The target, a response regulatory domain-containing protein, poses a mixed chemical problem. Its site combines a strand edge that offers backbone hydrogen bonds, helices bearing aromatic and aliphatic side chains, and scattered charges of both signs. A binder must cover the nonpolar surface while giving polar groups partners in place of water.

Target sequence: MKKLDIACIIDDDKIFTYVLSKQMKVVDFCENLLVFHNGLEAIKYLKPILESPEVLPDVILLDLNMPIMDGWQFLDEFVKFKVNKKITVYIVSSSIDVADHAKAATYKAISSFYIKPISRQDLANMLEQVSLS

Starting minibinder, 86 residues: DAGMTPAQLEARFLRRLRRVYRAQRRAMAATPENPPTVIGRDDVIEPANYFTDDVAYPAEEMRPFFARVRRRLLREYREAIRRAQQ

Predicted complex (target, then binder):
Amino acid sequence: MKKLDIACIIDDDKIFTYVLSKQMKVVDFCENLLVFHNGLEAIKYLKPILESPEVLPDVILLDLNMPIMDGWQFLDEFVKFKVNKKITVYIVSSSIDVADHAKAATYKAISSFYIKPISRQDLANMLEQVSLS
Amino acid sequence: DAGMTPAQLEARFLRRLRRVYRAQRRAMAATPENPPTVIGRDDVIEPANYFTDDVAYPAEEMRPFFARVRRRLLREYREAIRRAQQ
Repeated sequence: MKKLDIACIIDDDKIFTYVLSKQMKVVDFCENLLVFHNGLEAIKYLKPILESPEVLPDVILLDLNMPIMDGWQFLDEFVKFKVNKKITVYIVSSSIDVADHAKAATYKAISSFYIKPISRQDLANMLEQVSLS
Repeated sequence: DAGMTPAQLEARFLRRLRRVYRAQRRAMAATPENPPTVIGRDDVIEPANYFTDDVAYPAEEMRPFFARVRRRLLREYREAIRRAQQ
């Protein structure tokens, strides 16, 4: 299984993202990991570089509940982007709310919804799914 | 890669490289208040390295990332040249 070039986590929980980054190293998930703790700062970073697929994420792990710009607001901006690269988005959230899961299903950009905590098997499944796409 | 001459491979490499430099300049100009944490495959992830309050210029936080991308492009170019010369 070949690792991804670039993965991105967007999640305001520093403890969760620290633990997830350690798990990602164990499974050799990616060469480069970018971690944003704010959806707005992620948008500010991504928007000016959309023409450069070489530096765009292959995968984004996106939290729903964040201050300033939540995951849904991030998605609404993200789907407006015109990019020459397939970017796979996974929602990674503590929410077991049926409404959140139903809403996620309406976004073609979202590949799957994962409930925290994330296991090493979940990460391995993501790698397999992305390599098959 | 298939059927490309060495000159065509070099031109493609240089175009990709130019895009990465431009992206680096644009990311730096955006000046996000909370720049990303950048973690490469070989970086040590310890609490002191991760939970630091040090805030550098965005270029200092992102420079290693953009350098690794350029290194990847160079490696891919060299491999393509080797295959074209076989």

All structures here are computer models, and the effects on binding are predicted from them rather than measured.

Initially, binder T37 and I39 pair with the backbone of target V35 and L33. A binder loop lays Y50 and F51 against target Y18, while two binder helices flank target E54 and V55. Below, target residues are always labelled as such, and all others are the binder's. Each mutant is built on the incumbent, the best design so far.

## Mutant 1

E33A+E60R+E61K is predicted to bind better and becomes the incumbent. Loop residue E33 only grazed target E41, and positions 60 and 61 in helix 2 have no stable contact before or after. T31 now meets target Y45, but other packing is lost, so the contacts leave the gain unexplained.

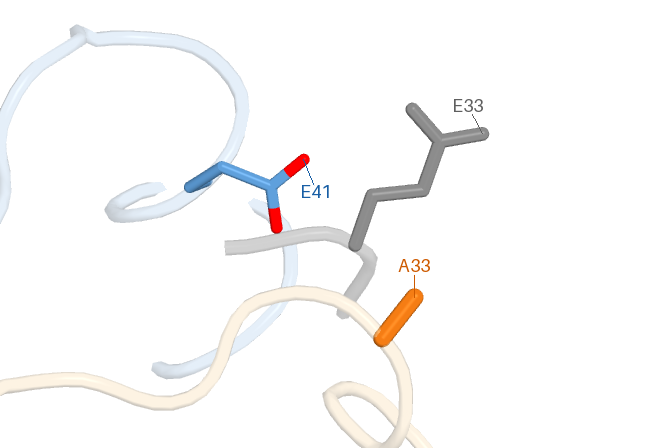
E33A near target E41, with the old side chain gray, the new one orange and the target's residues blue. Each close-up shows one of several predicted models, with close polar atoms joined by dashes; some don't hold up in repeat predictions, and the text doesn't count them.

## Mutant 2

With R41K+Y50A, predicted binding is much weaker. In the loop, K41 preserves the hydrogen bonds to target K25 and E31. A50 still touches target Y18 but loses tyrosine's packing and hydrogen bond with target T17, making removal of the phenol the likelier cause.

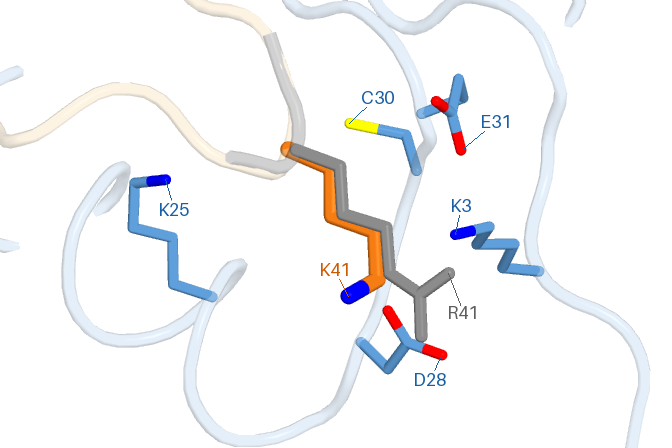
R41K with target K3, K25, D28 and E31.

## Mutant 3

R41K+V44P+E46N is a far poorer predicted binder. K41 retains its backbone bonds, position 44 stays out of contact, and position 46 still brushes target Y18. The Y50 hydrogen bond moves from target T17 to target S21. Proline restricts the backbone and may distort this loop, though its effect is not isolated.

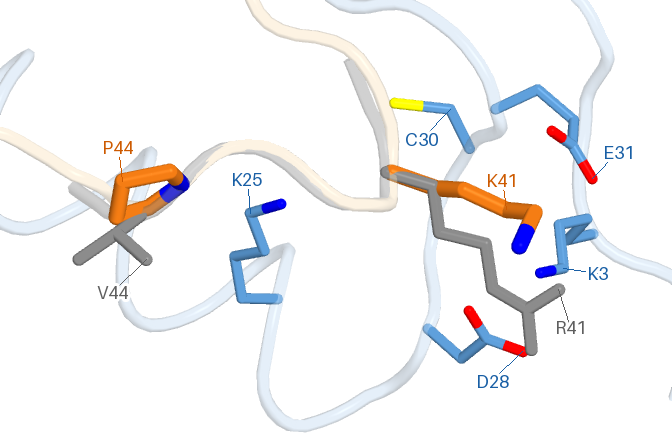
R41K and V44P with target K3, K25, D28 and E31.

## Mutant 4

The modelled interface deteriorates sharply with R19K+Y50W+L73K. In the incumbent, R19 forms a salt bridge with target E54, L73 rests against that same glutamate, and Y50 bonds to target T17. The mutant cannot be placed reliably, so its contacts offer no explanation.

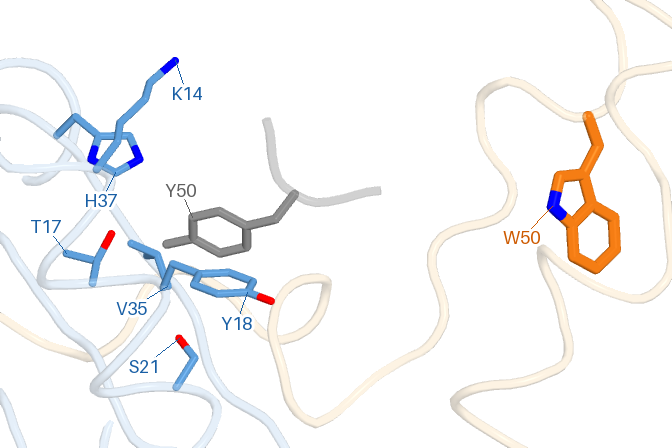
Y50W, overlaid on the incumbent's pose, with target K14, T17 and Y18.

## Mutant 5

P32A+P58K+R78E is predicted to be neutral and is not retained. Neither the loop position nor the two in helix 2 engage the target, before or after. P36 loses contact with target Y45 at no apparent cost.

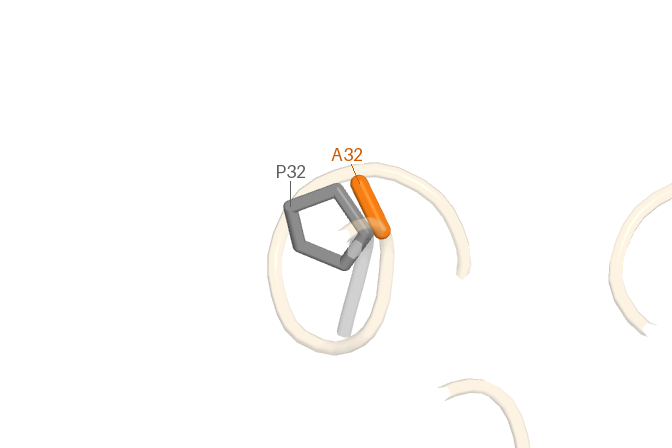
P32A, with no target residue close enough to draw.

## Mutant 6

V20I+N34A+V69I is predicted to bind worse. Both isoleucines keep the valines' contacts with target E54 and V55, I69 also reaches target I6, and A34 still meets target E41. However, R19 no longer nestles against target S52, nor L73 against target E54, hinting that the helices sit differently.

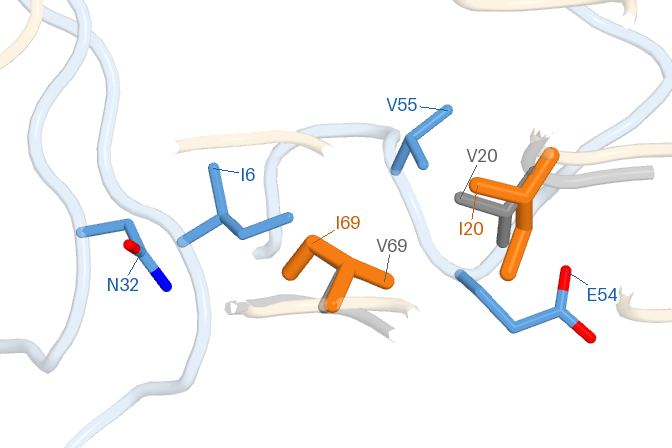
V69I and V20I with target I6, N32, E54 and V55.

## Mutant 7

The modelled interface improves with P58K+P64L, and both substitutions are carried forward. Neither position contacts the target in either form. Proline lacks the amide hydrogen used in helical bonding, so its removal may regularize helix 2, where F65 regains contact with target V55.

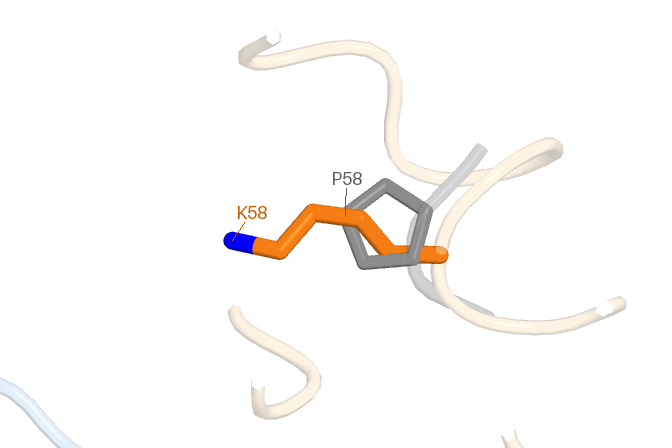
P58K, with no target residue within drawing range.

## Mutant 8

A23F+F51W is predicted to be strongly deleterious. In helix 1, F23 extends beyond target I49 to target P48, E51 and S52, while W51 adds a hydrogen bond to the backbone of target K14. Yet R19 loses target S52 and V20 loses target E54, suggesting that added bulk displaces established contacts.

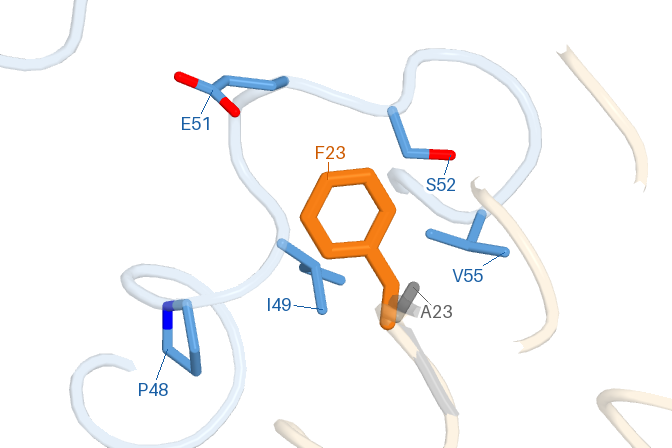
A23F with target P48, I49, E51 and S52.

## Mutant 9

Predicted binding is essentially unchanged by R26K+R41K+R72Q, so the incumbent stands. The arginines' salt bridges to target E51, D28 and D5, respectively, disappear, and Q72 has no lasting contact. These pairs may contribute little, or a new bridge from R16 to target E54 may compensate.

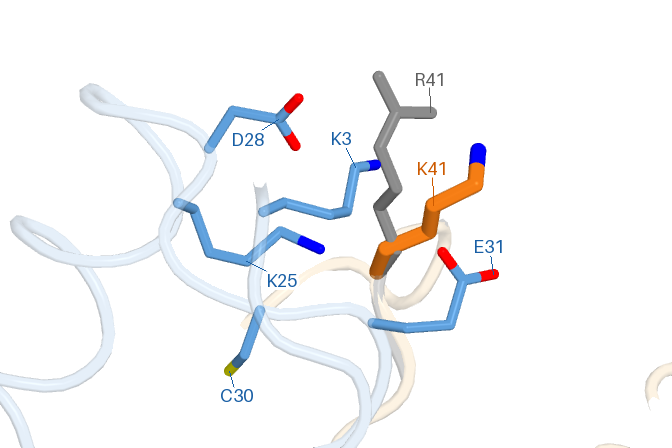
R41K beside target K3, K25, D28 and E31.

## Mutant 10

R26V+F51S+R72Y is predicted to bind much worse. The salt bridges to target E51 and D5 vanish, as mutant 9 tolerated. More telling, S51 only skims target K14, whereas phenylalanine covered target K14 and Y18. Lost aromatic packing is a plausible cause, although Y72 may also fit poorly.

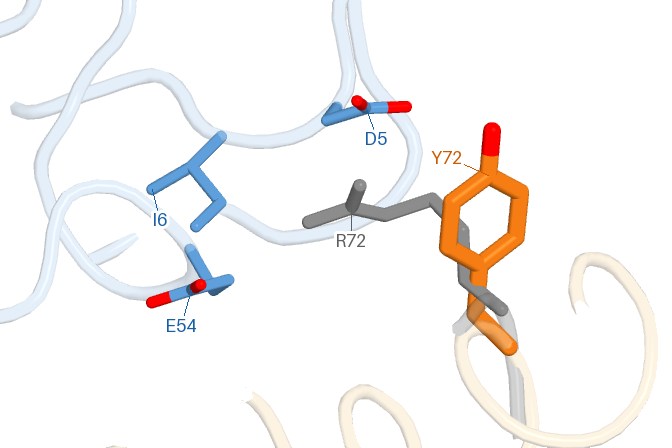
R72Y with target D5, I6 and E54.

## Mutant 11

R19A+N34V gives weaker predicted binding. A19 keeps the backbone hydrogen bond to target S52 but loses the packing there and the salt bridge to target E54. V34 also lets go of target E41, so either substitution could be responsible.

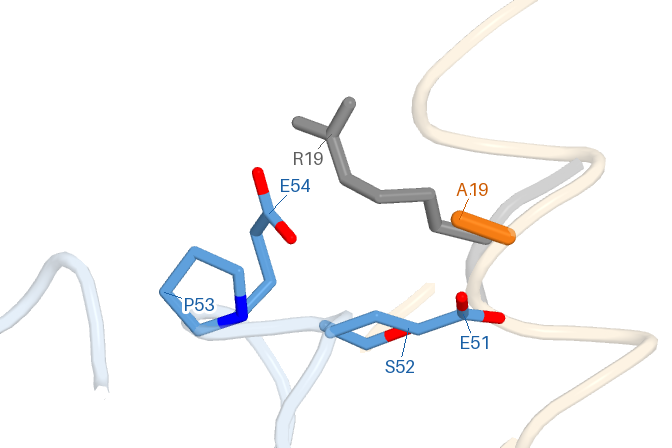
R19A with target E51, S52 and E54.

## Mutant 12

N34K+D42E+R72Y yields a much poorer predicted binder. Previously N34 touched target E41, D42 grazed target K25, and R72 bonded to target D5 and E54. No dependable bound arrangement emerges for the mutant, leaving the cause unresolved.

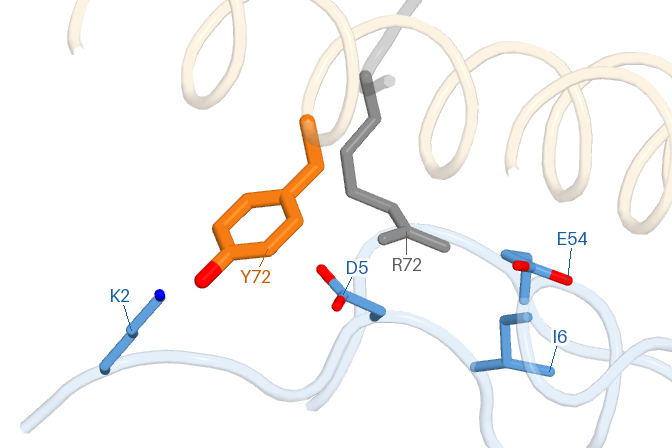
R72Y, overlaid on the incumbent's pose, with target K2, D5, I6 and E54.

## Mutant 13

With P36R+D42E+R72K, the modelled interface deteriorates greatly. R36 still lies against target F36 and Y45, and E42 makes no stable contact. K72 keeps the bridge to target D5 but not the bond to the backbone of target E54. Since mutant 9 tolerated that loss, the missing rigidity of proline just before the strand may matter more.

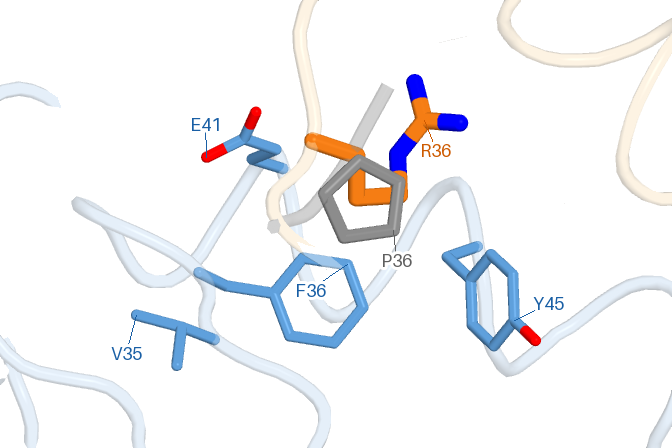
P36R with target V35, F36, E41 and Y45.

## Mutant 14

R19W+F51I+F65L is predicted to bind far worse. W19 cannot form the salt bridge with target E54, I51 disengages from target K14 and Y18, and L65 keeps target N32 and L34 but misses target I6 and V55. The smaller aliphatic groups seem to lack phenylalanine's reach, though the three effects cannot be separated.

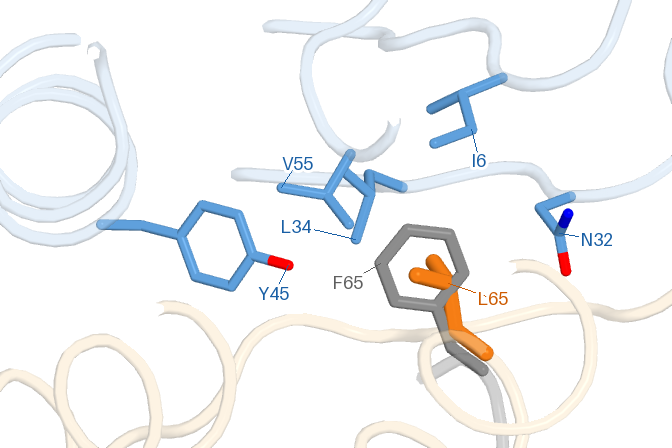
F65L with target I6, N32, L34 and V55.

## Mutant 15

E10R+P32A+V55P is predicted to be beneficial and becomes the incumbent. None of these binder positions contacts the target before or after. F51 regains target I15 while some packing elsewhere lapses, so the contacts do not account for the gain. An indirect effect of charge or backbone shape is possible.

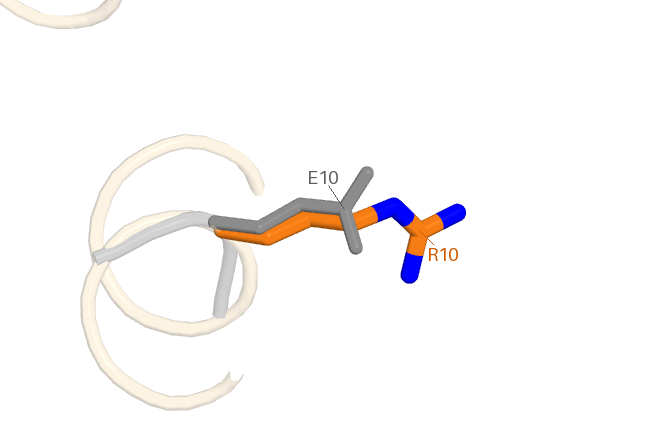
E10R, with no target residue near enough to show.

## Mutant 16

For V20E+Y50F, predicted binding is far weaker, and the binder's placement becomes uncertain. V20 lay against target E54 and V55, where a carboxylate could suffer both repulsion and burial. F50 lacks the hydroxyl with which tyrosine can bond to target T17. Either change could be costly.

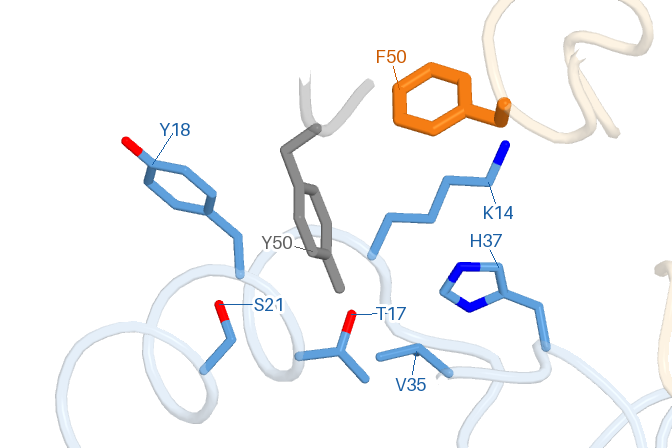
Y50F, overlaid on the incumbent's pose, with target T17, Y18 and S21.

## Mutant 17

E46D+R60E+V69I leaves predicted binding about the same and is not adopted. D46 still brushes target Y18, and position 60 remains out of contact. I69 again adds target I6, and its tolerance here suggests that the penalty in mutant 6 involved V20I or N34A.

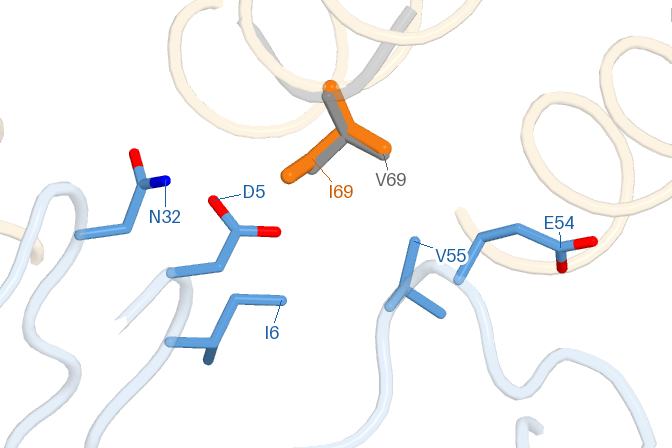
V69I with target I6, E54 and V55.

## Mutant 18

R41K+D53E is predicted to be neutral, and the incumbent remains. K41 gives up the salt bridge to target D28 but keeps its backbone bonds, while loop residue E53 turns a glancing contact with target K14 into a salt bridge. The effects may cancel, or both may be small.

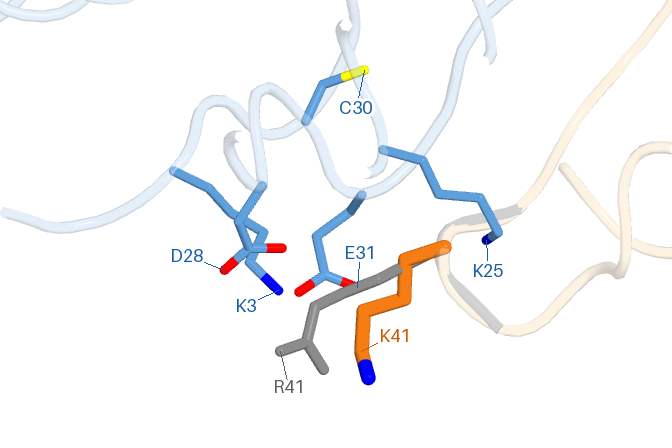
R41K near target K3, K25, D28 and E31.

## Mutant 19

R41S+I45D+L73H is a comparable predicted binder and is not kept. S41 preserves backbone pairing with target E31 and adds a hydrogen bond to it, but loses target K25 and D28. D45 trades broad packing around target Y18 for a salt bridge with target K22, and H73 still meets target E54. New polar contacts may offset the losses.

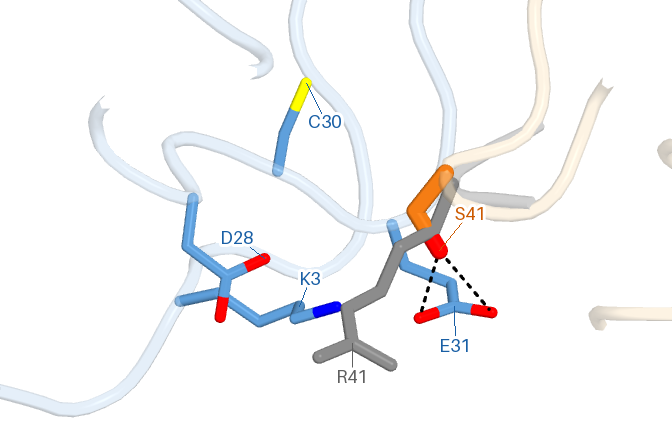
R41S with target K3, D28, C30 and E31.

## What the target wants

The best design overall is mutant 15, which carries E10R+P32A+E33A+V55P+P58K+E60R+E61K+P64L. It has a confidently modelled interface and is predicted to bind far better than the start.

Final sequence: DAGMTPAQLRARFLRRLRRVYRAQRRAMAATAANPPTVIGRDDVIEPANYFTDDPAYKARKMRLFFARVRRRLLREYREAIRRAQQ

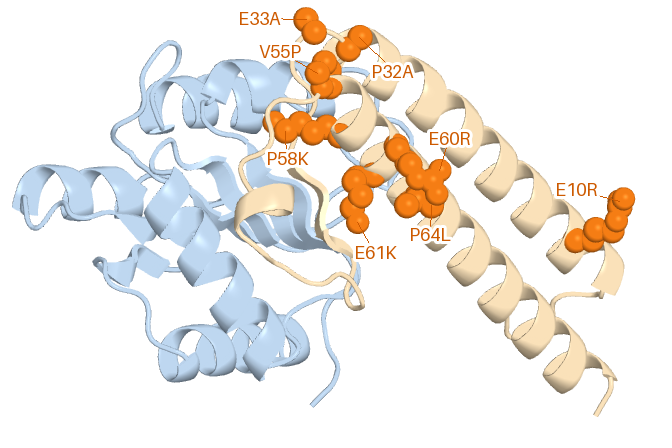
The final complex, with the target pale blue, the binder pale orange and side chains that differ from the start as orange spheres.

The predictions favor preserving the contact surface and adjusting positions outside it. The retained sets remove glutamates and change where prolines sit, although no single substitution can claim the credit.

At the interface, they favor backbone pairing from positions 37, 39 and 41 to target V35, L33 and E31, with proline at 36. They also favor tyrosine at 50 and phenylalanine at 51 around target Y18, phenylalanine at 65 against target I6 and L34, and arginine at 19 opposite target E54. Compact nonpolar residues appear to suit positions 20 and 23. These preferences are inferred from combined substitutions.

Positions 41, 45 and 69 accept some variation, as do 26 and 72, although both mutants containing R72Y fare badly. The changes to avoid, on these predictions, are shrinking or enlarging the loop aromatics, crowding helix 1, inserting proline at 44 and placing an acid at 20 beside target E54.